The surface this nanobody covered on the copper chaperone PCu(A)C from Rhodobium combined methionine-rich strands, an exposed stretch of backbone, and a polar patch of arginine, tyrosine and histidine bordered by loops. All structures and outcomes here were computed, not measured.

Target: MPRLSAILAAATLGLAAATFAPAAYADDHAMMMEGGSATIGDLQLTGAWTRATPPAARAGGGYLKITNNGSKTDYLVSGSVDFAERVEIHEMSVINDVMKMRHLEDGLPVPPGETVALEPGSYHVMFMGMTEPLTEGKAVDVTLTFKNAGDVTIKMPVAKVGARSLAGDGGGMMHDHGNMDMQKSE

Starting binder: QVQLVESGGGSVQAGGSLRLSCAASGKTSNIIIVGWFRQAPGKEREGVAALFLLEAIGYYADSVKGRFTVSLDNAKNTVYLQMNSLKPEDTALYYCAATTSPEPSLFDRDSYDYWGQGTQVTVSA

Predicted starting complex, target first:
Amino acid sequence: MPRLSAILAAATLGLAAATFAPAAYADDHAMMMEGGSATIGDLQLTGAWTRATPPAARAGGGYLKITNNGSKTDYLVSGSVDFAERVEIHEMSVINDVMKMRHLEDGLPVPPGETVALEPGSYHVMFMGMTEPLTEGKAVDVTLTFKNAGDVTIKMPVAKVGARSLAGDGGGMMHDHGNMDMQKSE
Amino acid sequence: QVQLVESGGGSVQAGGSLRLSCAASGKTSNIIIVGWFRQAPGKEREGVAALFLLEAIGYYADSVKGRFTVSLDNAKNTVYLQMNSLKPEDTALYYCAATTSPEPSLFDRDSYDYWGQGTQVTVSA
Repeated sequence: MPRLSAILAAATLGLAAATFAPAAYADDHAMMMEGGSATIGDLQLTGAWTRATPPAARAGGGYLKITNNGSKTDYLVSGSVDFAERVEIHEMSVINDVMKMRHLEDGLPVPPGETVALEPGSYHVMFMGMTEPLTEGKAVDVTLTFKNAGDVTIKMPVAKVGARSLAGDGGGMMHDHGNMDMQKSE
Repeated sequence: QVQLVESGGGSVQAGGSLRLSCAASGKTSNIIIVGWFRQAPGKEREGVAALFLLEAIGYYADSVKGRFTVSLDNAKNTVYLQMNSLKPEDTALYYCAATTSPEPSLFDRDSYDYWGQGTQVTVSA
């Protein structure tokens, strides 16, 4: 009786505000504001972004959310890009002050009716063997491979070096200044 | 093959702030973590902060959490340690260090391959 309340409703209110325009057509300004989006089969990909890399970086990271509106689990297994030798899907964690990074060899499951988020500090698209740097203010094409749905290409806007979200900081972080110069701490 | 140079040390009154810099040069492409360590007189060198470069995520020892922040300046290939609300207990020689290990212990000096010479921070009461 009472245990049916609140919990379910809260979880699903997602704010799945998401009514982006259909199909592969992405409005450039919406993509830069909200991240890249794409659809393949029953999968909806949203909020895709990456960050600029230091000049000598050998790896980069990509992030997005994947919603499975279908009835069967699919798996994000790999991808390809023109700026790196290969794409892997990784899970990162820190356990007892030891960093762990694991290649998800069987892919990242996306169960039906769920949204799986790839975000800094957890799951991410790893660009391995970078052959050219990612430059802030540009966008890059990333092809992602799903076990069942196949290949889909999504644009990832390139945020500044050190970004933890497309908007830059992750909300309320102290800076050294404004950067305006965002360097000053308070 | 990797050189690390700290700068920004100095003297400050308790409650003040300093920003340390760690400039990296050489074959830096394999560096995964930049860590900050400190050694007070008569004490062991201890880890205080670490920055995972790929995702710009900072990790902190309990003694500095909330007061210290690490960040990356890509344009200068430099990592910063912002130290706020400094206490006399923060007086130490501060080192930056770097590791290429894929699974380091973040605050264990034995996980780090490259070290700077250190910069002195002195906090007076």

Numbering runs sequentially along each chain, without an antibody scheme. Each variant was made from the best design so far, the parent, and compared with it.

The first variant combined Phe52Trp and Glu55Leu in CDR2. Phe52 had rested against target Met92, Met99 and Met101, while Glu55 hydrogen-bonded to target Tyr63, His124 and the Gly121 backbone. So mutated, the binder was predicted to bind less readily, and the parent stayed. Tryptophan reached the same methionines, but leucine could not make glutamate's hydrogen bonds, and the pose shifted. Losing those bonds was a likely cost.

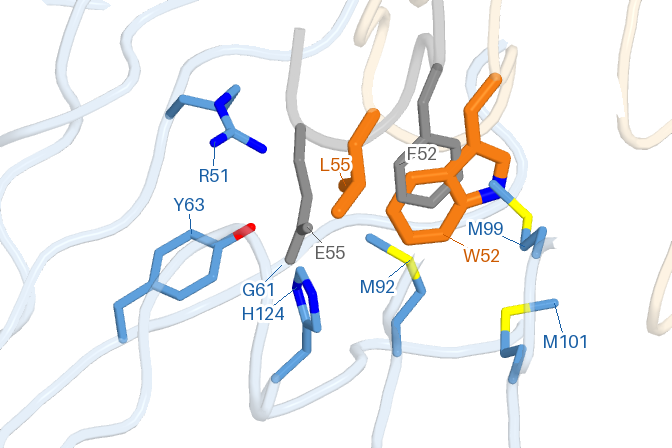
Glu55Leu and Phe52Trp near target Tyr63, His124 and Met99, with old side chains gray, new ones orange and target residues blue. In every panel, a dashed line is a polar contact in that particular model; the text counts only contacts that most of the models share.

In CDR3, Ser105Phe came with Leu106His. Ser105 had only grazed the target, whereas Leu106 lay against target Val94, Asp97 and Met99 and paired its backbone with Asp97. According to the structural model, binding decreased sharply. No reliable pose emerged, so disruption of leucine's hydrophobic seat remained a guess.

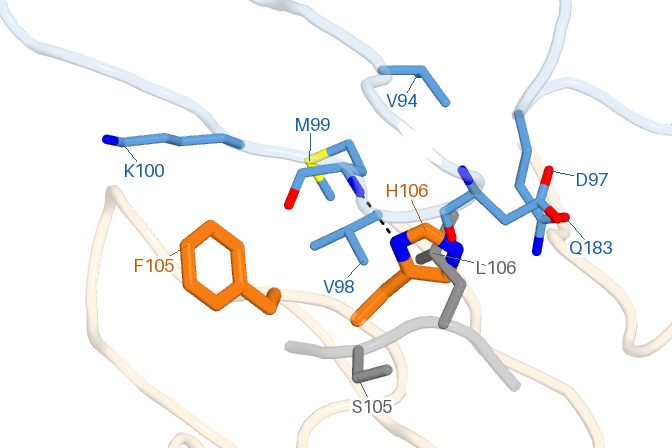
Leu106His and Ser105Phe near target Val94, Asp97 and Met99.

Ala56Leu and Phe107Tyr enlarged residues touching target Gly162 and Asp97, respectively. When they were applied, predicted binding went down. Both contacts survived, but the pose moved, and binder Glu55 and Ile57 lost packing against target Tyr63 and Pro120. The added bulk may have displaced CDR2.

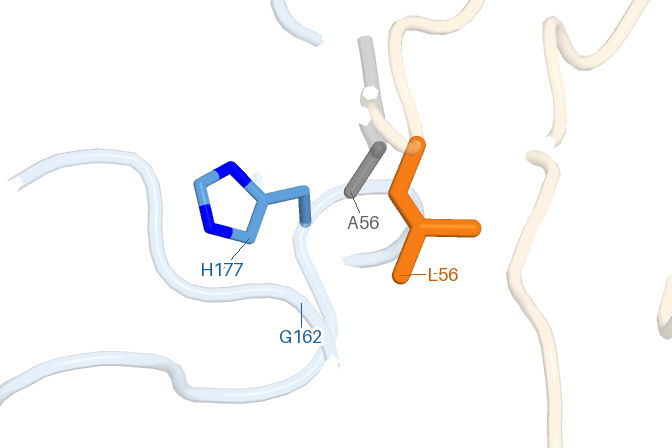
Ala56Leu beside target Gly162 and His177.

Ser29Gly removed a CDR1 side chain lying against target Ala56 and Arg58, while Pro104Val changed a CDR3 residue backbone-bonded to target Met99. In a word, the prediction was better, and this variant became the parent. Val104 kept that bond, and in a shifted pose, binder Gly29 and Pro102 gained backbone hydrogen bonds with target Arg58 and Met101. More flexible loops may have allowed this pairing, outweighing a few lost contacts.

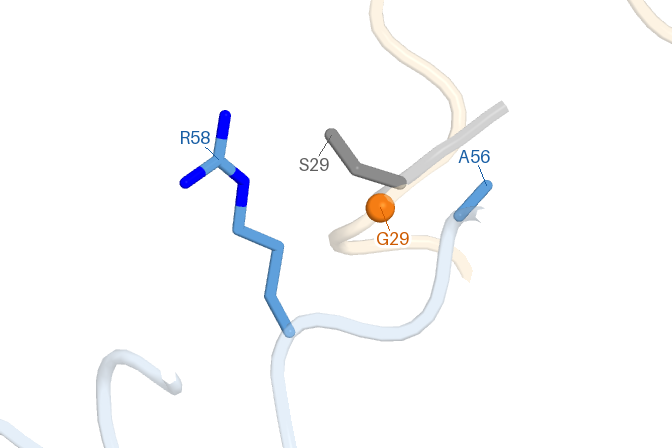
Ser29Gly beside target Ala56 and Arg58.

Next, Phe52Val shrank the side chain facing the three target methionines, and Pro102Thr altered the residue newly paired with target Met101. With both, the binder was expected to bind more tightly, and they were carried forward. Val52 touched only Met92, and Thr102 kept the backbone bond. Binder Leu54 now reached target Met101, and Glu55 gained a backbone hydrogen bond to target Arg51, suggesting that CDR2 had settled more snugly.

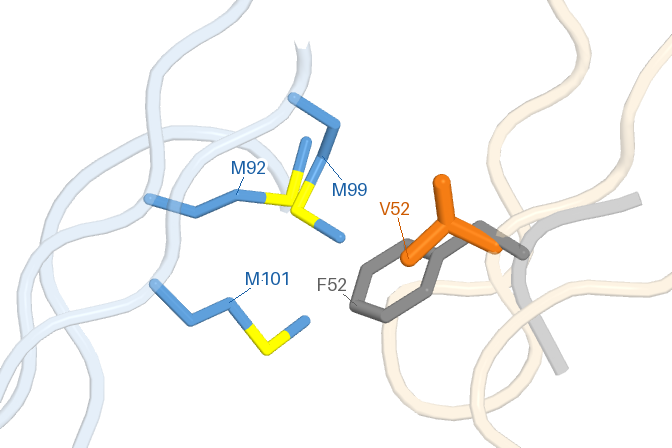
Phe52Val facing target Met92, Met99 and Met101.

Gly29Met added a side chain where the backbone met target Arg58, and Ser101Gly removed one that skimmed target Met99. Given these mutations, the model expected greatly diminished binding. Met29 leaned on Arg58 without the backbone bond, and binder Leu54 lost target Met101. Packing was perhaps a poor substitute for that bond, though glycine could also have loosened CDR3.

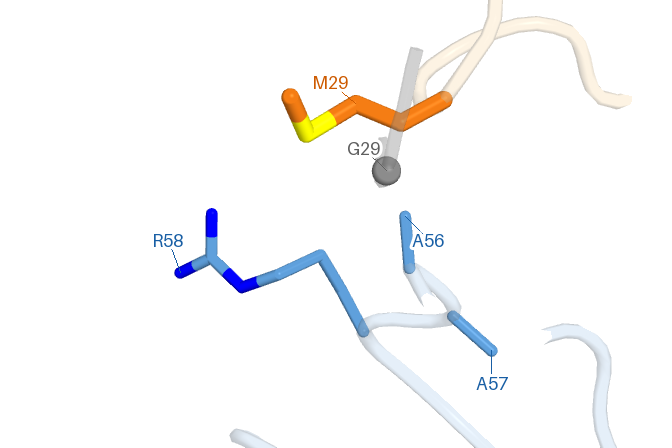
Gly29Met beside target Ala56, Ala57 and Arg58.

Asn30Gly trimmed a CDR1 residue now scarcely touching target Arg58, while Glu55Asp shortened the acid bonded to target Tyr63, His124 and Gly121. The resulting binder was predicted to bind about as before, and the parent was retained. Aspartate preserved those hydrogen bonds, which probably explained the tolerance, although binder Gly29 lost its bond to Arg58.

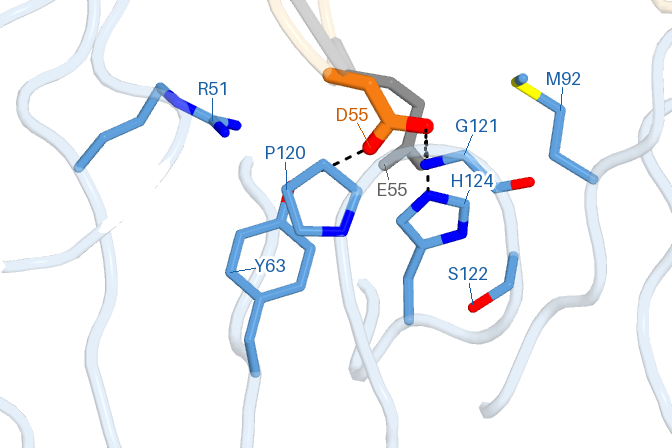
Glu55Asp among target Arg51, Tyr63, Gly121 and His124.

Asn30Gly was then joined by Val52Phe and Ala56Asn. The old residues had brushed target Arg58 and contacted target Met92 and Gly162, respectively. In the structural model, this trio decreased binding. Phe52 regained all three methionines and Asn56 stayed against Gly162, but the pose shifted, costing binder Leu54 some packing and Glu55 its backbone bond to target Arg51. Those losses may have outweighed the ring's contacts.

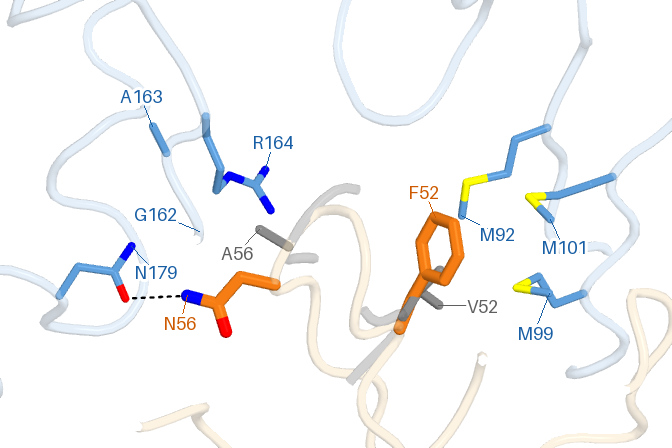
Ala56Asn and Val52Phe near target Gly162, Met92, Met99 and Met101.

Ile33Tyr changed a CDR1 contact with target Met99, and Leu54Asp replaced a CDR2 side chain nestled among target Ala59, Gly60, Met101, His124 and Met126. Once both were applied, computed binding fell steeply. Tyr33 still met Met99, but Asp54 kept only its backbone bond to target Arg51, and the pose moved. A short, charged group probably suited this largely nonpolar hollow poorly.

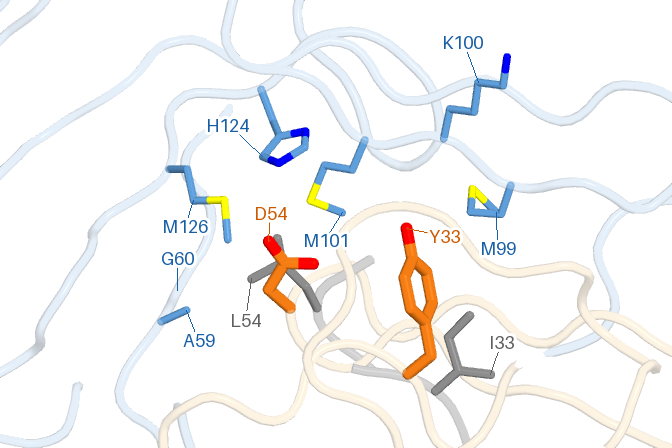
Leu54Asp and Ile33Tyr near target Gly60, Met126 and Met99.

Val52Phe, Glu55Asp and Ala56Asn came together next, at positions touching the target's Met92, polar patch and Gly162, respectively. The one-word summary of the prediction was better, making this the new parent. Phe52 contacted target Met92 and Met101, Asp55 formed a salt bridge with target Arg51, and Asn56 hydrogen-bonded to the target's Gly162 backbone and, through its own backbone, to Arg164. Each mutation had appeared earlier in a variant that brought no gain, so they may have cooperated, though those variants also carried Asn30Gly.

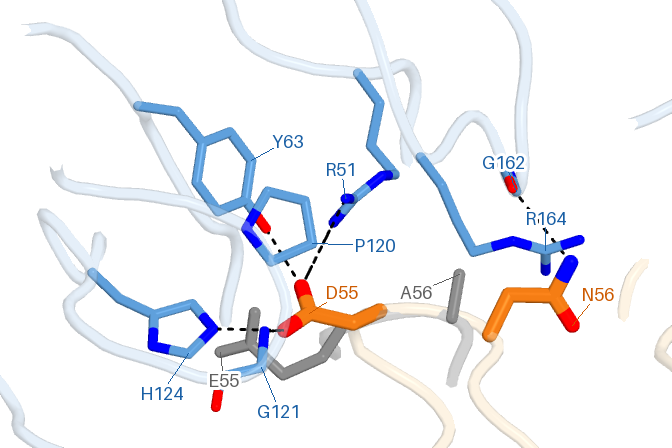
Glu55Asp and Ala56Asn among target Arg51, Tyr63, His124, Gly162 and Arg164.

Ile57Glu, Thr102Ile and Glu103Ser followed. Ile57 had lain against target Pro120 and Ser185, Thr102 paired with target Met101, and Glu103 formed a salt bridge with target Lys100. With these mutations, the binder was expected to bind far less tightly. Ile102 kept its contacts, Glu57 traded its packing for a salt bridge to target Arg164, and Ser103 hardly reached Lys100. The new charge pair apparently could not repay the losses.

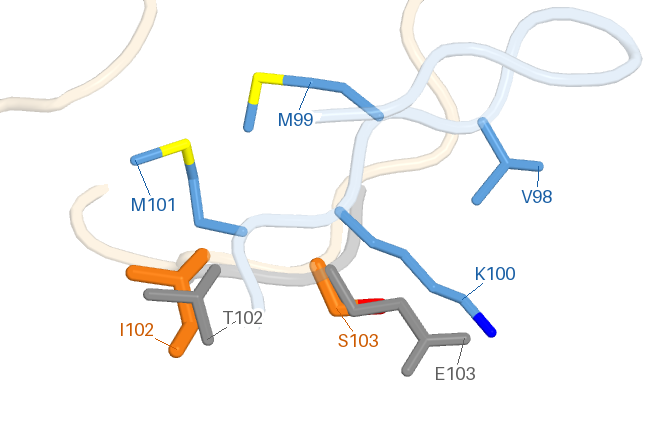
Thr102Ile and Glu103Ser along target Met99, Lys100 and Met101.

Asp55Glu lengthened the acid paired with target Arg51, and Phe107Met replaced the CDR3 ring resting on target Asp97. Given this pair, the model expected diminished binding. Glu55 lost the salt bridge and the hydrogen bond to target His124, while Met107 turned to target Met99. The shorter acid seemed to fit this version of CDR2 better, though the ring's removal may also have mattered.

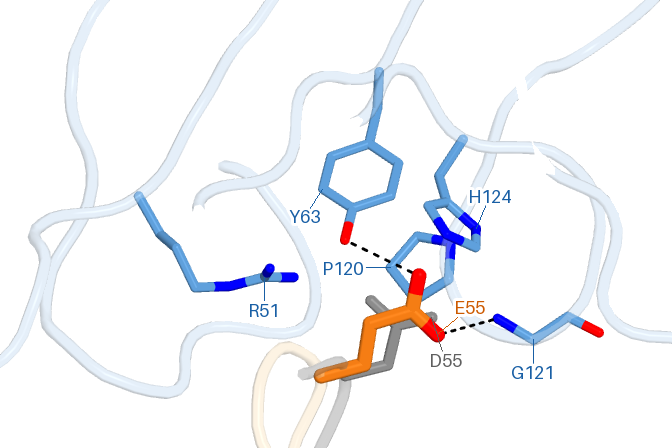
Asp55Glu among target Arg51, Tyr63 and His124.

Leu54Thr altered the side chain against target Gly60, His124 and Met126, and Ser105Arg one just skirting target Asp97 and Val98. Carrying both, the binder was predicted to bind much less readily. Arg105 reached Val98, but Thr54 packed only against Met126, and binder Asp55 lost its salt bridge. As with aspartate earlier, a smaller polar residue probably left the hollow underfilled.

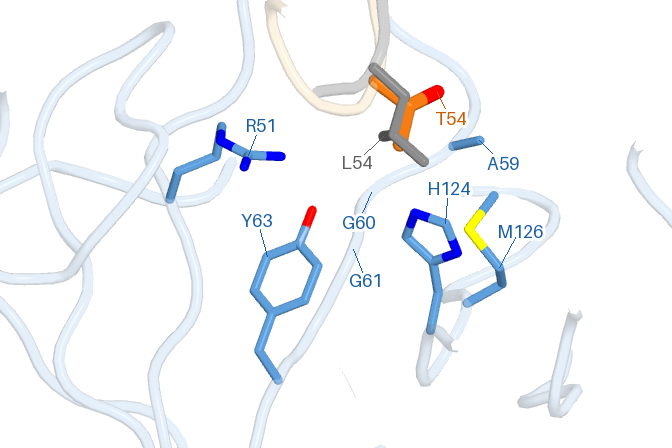
Leu54Thr near target Arg51, Gly60, His124 and Met126.

Thr28His in CDR1 and Ser101Thr in CDR3 changed residues in glancing contact with target Ala56 and Met99, respectively. According to the model, binding was essentially unaffected, and the parent stayed. His28 settled against Ala56, while Thr101 remained marginal. Extra contact at the rim apparently counted for little.

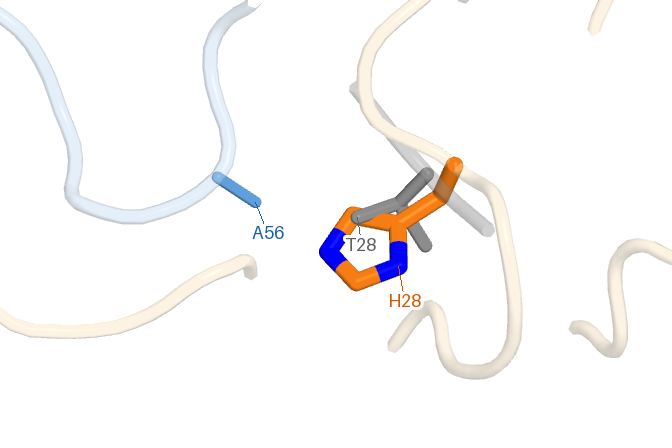
Thr28His beside target Ala56.

Asn56Asp and Ile57Tyr changed CDR2 neighbours, the former bonded to target Gly162 and Arg164, the latter lying against target Pro120 and Ser185. When they were introduced, predicted binding dropped a long way. Asp56 held Gly162 but lost the Arg164 bond, and Tyr57 gave up isoleucine's packing, merely brushing Arg164. The ring may have been too large for that site, though the new charge could share the blame.

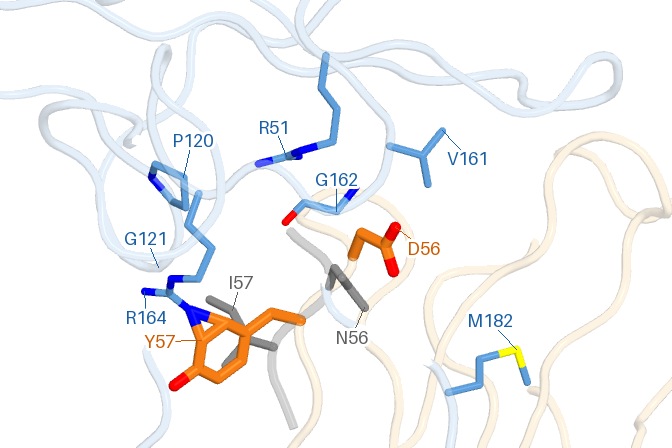
Ile57Tyr and Asn56Asp near target Pro120, Gly162 and Arg164.

The best design was the parent produced by Val52Phe, Glu55Asp and Ala56Asn, and it was predicted to bind far better than the starting nanobody. With position 52 back to phenylalanine, its net mutations were Ser29Gly, Glu55Asp, Ala56Asn, Pro102Thr and Pro104Val.

Final binder: QVQLVESGGGSVQAGGSLRLSCAASGKTGNIIIVGWFRQAPGKEREGVAALFLLDNIGYYADSVKGRFTVSLDNAKNTVYLQMNSLKPEDTALYYCAATTSTEVSLFDRDSYDYWGQGTQVTVSA

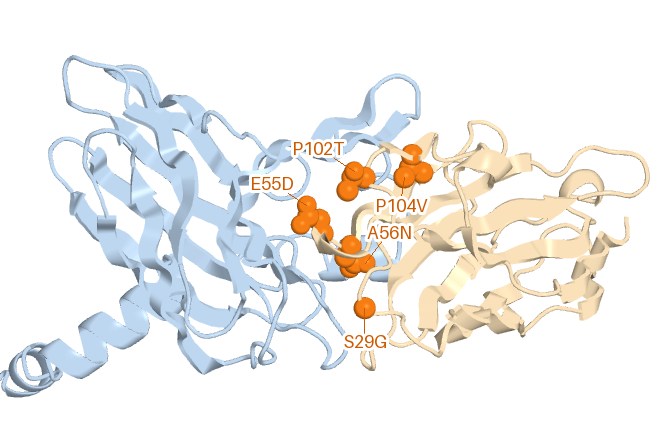
The final complex, with the target pale blue, the binder pale orange and side chains differing from the start as orange spheres.

Because mutations always came in groups, preferences at single positions remained inferences. In CDR2, the predictions favored leucine at 54 against target Met126, an acid at 55 for the target's Arg51, Tyr63 and His124 patch, and isoleucine at 57 against target Pro120. Aspartate did best at 55 when accompanied by binder Phe52 and Asn56, although valine had served at 52 in another context.

Elsewhere, they favored backbone pairing through binder Gly29, Thr102 and Val104, an acid at 103 facing target Lys100, and hydrophobic Leu106 and Phe107 beside the target's Asp97 loop. They disfavored variants that put small polar residues at 54, removed the acids at 55 or 103, added bulk at 29, or exchanged the aliphatic side chains at 57 and 106 for charged or aromatic ones.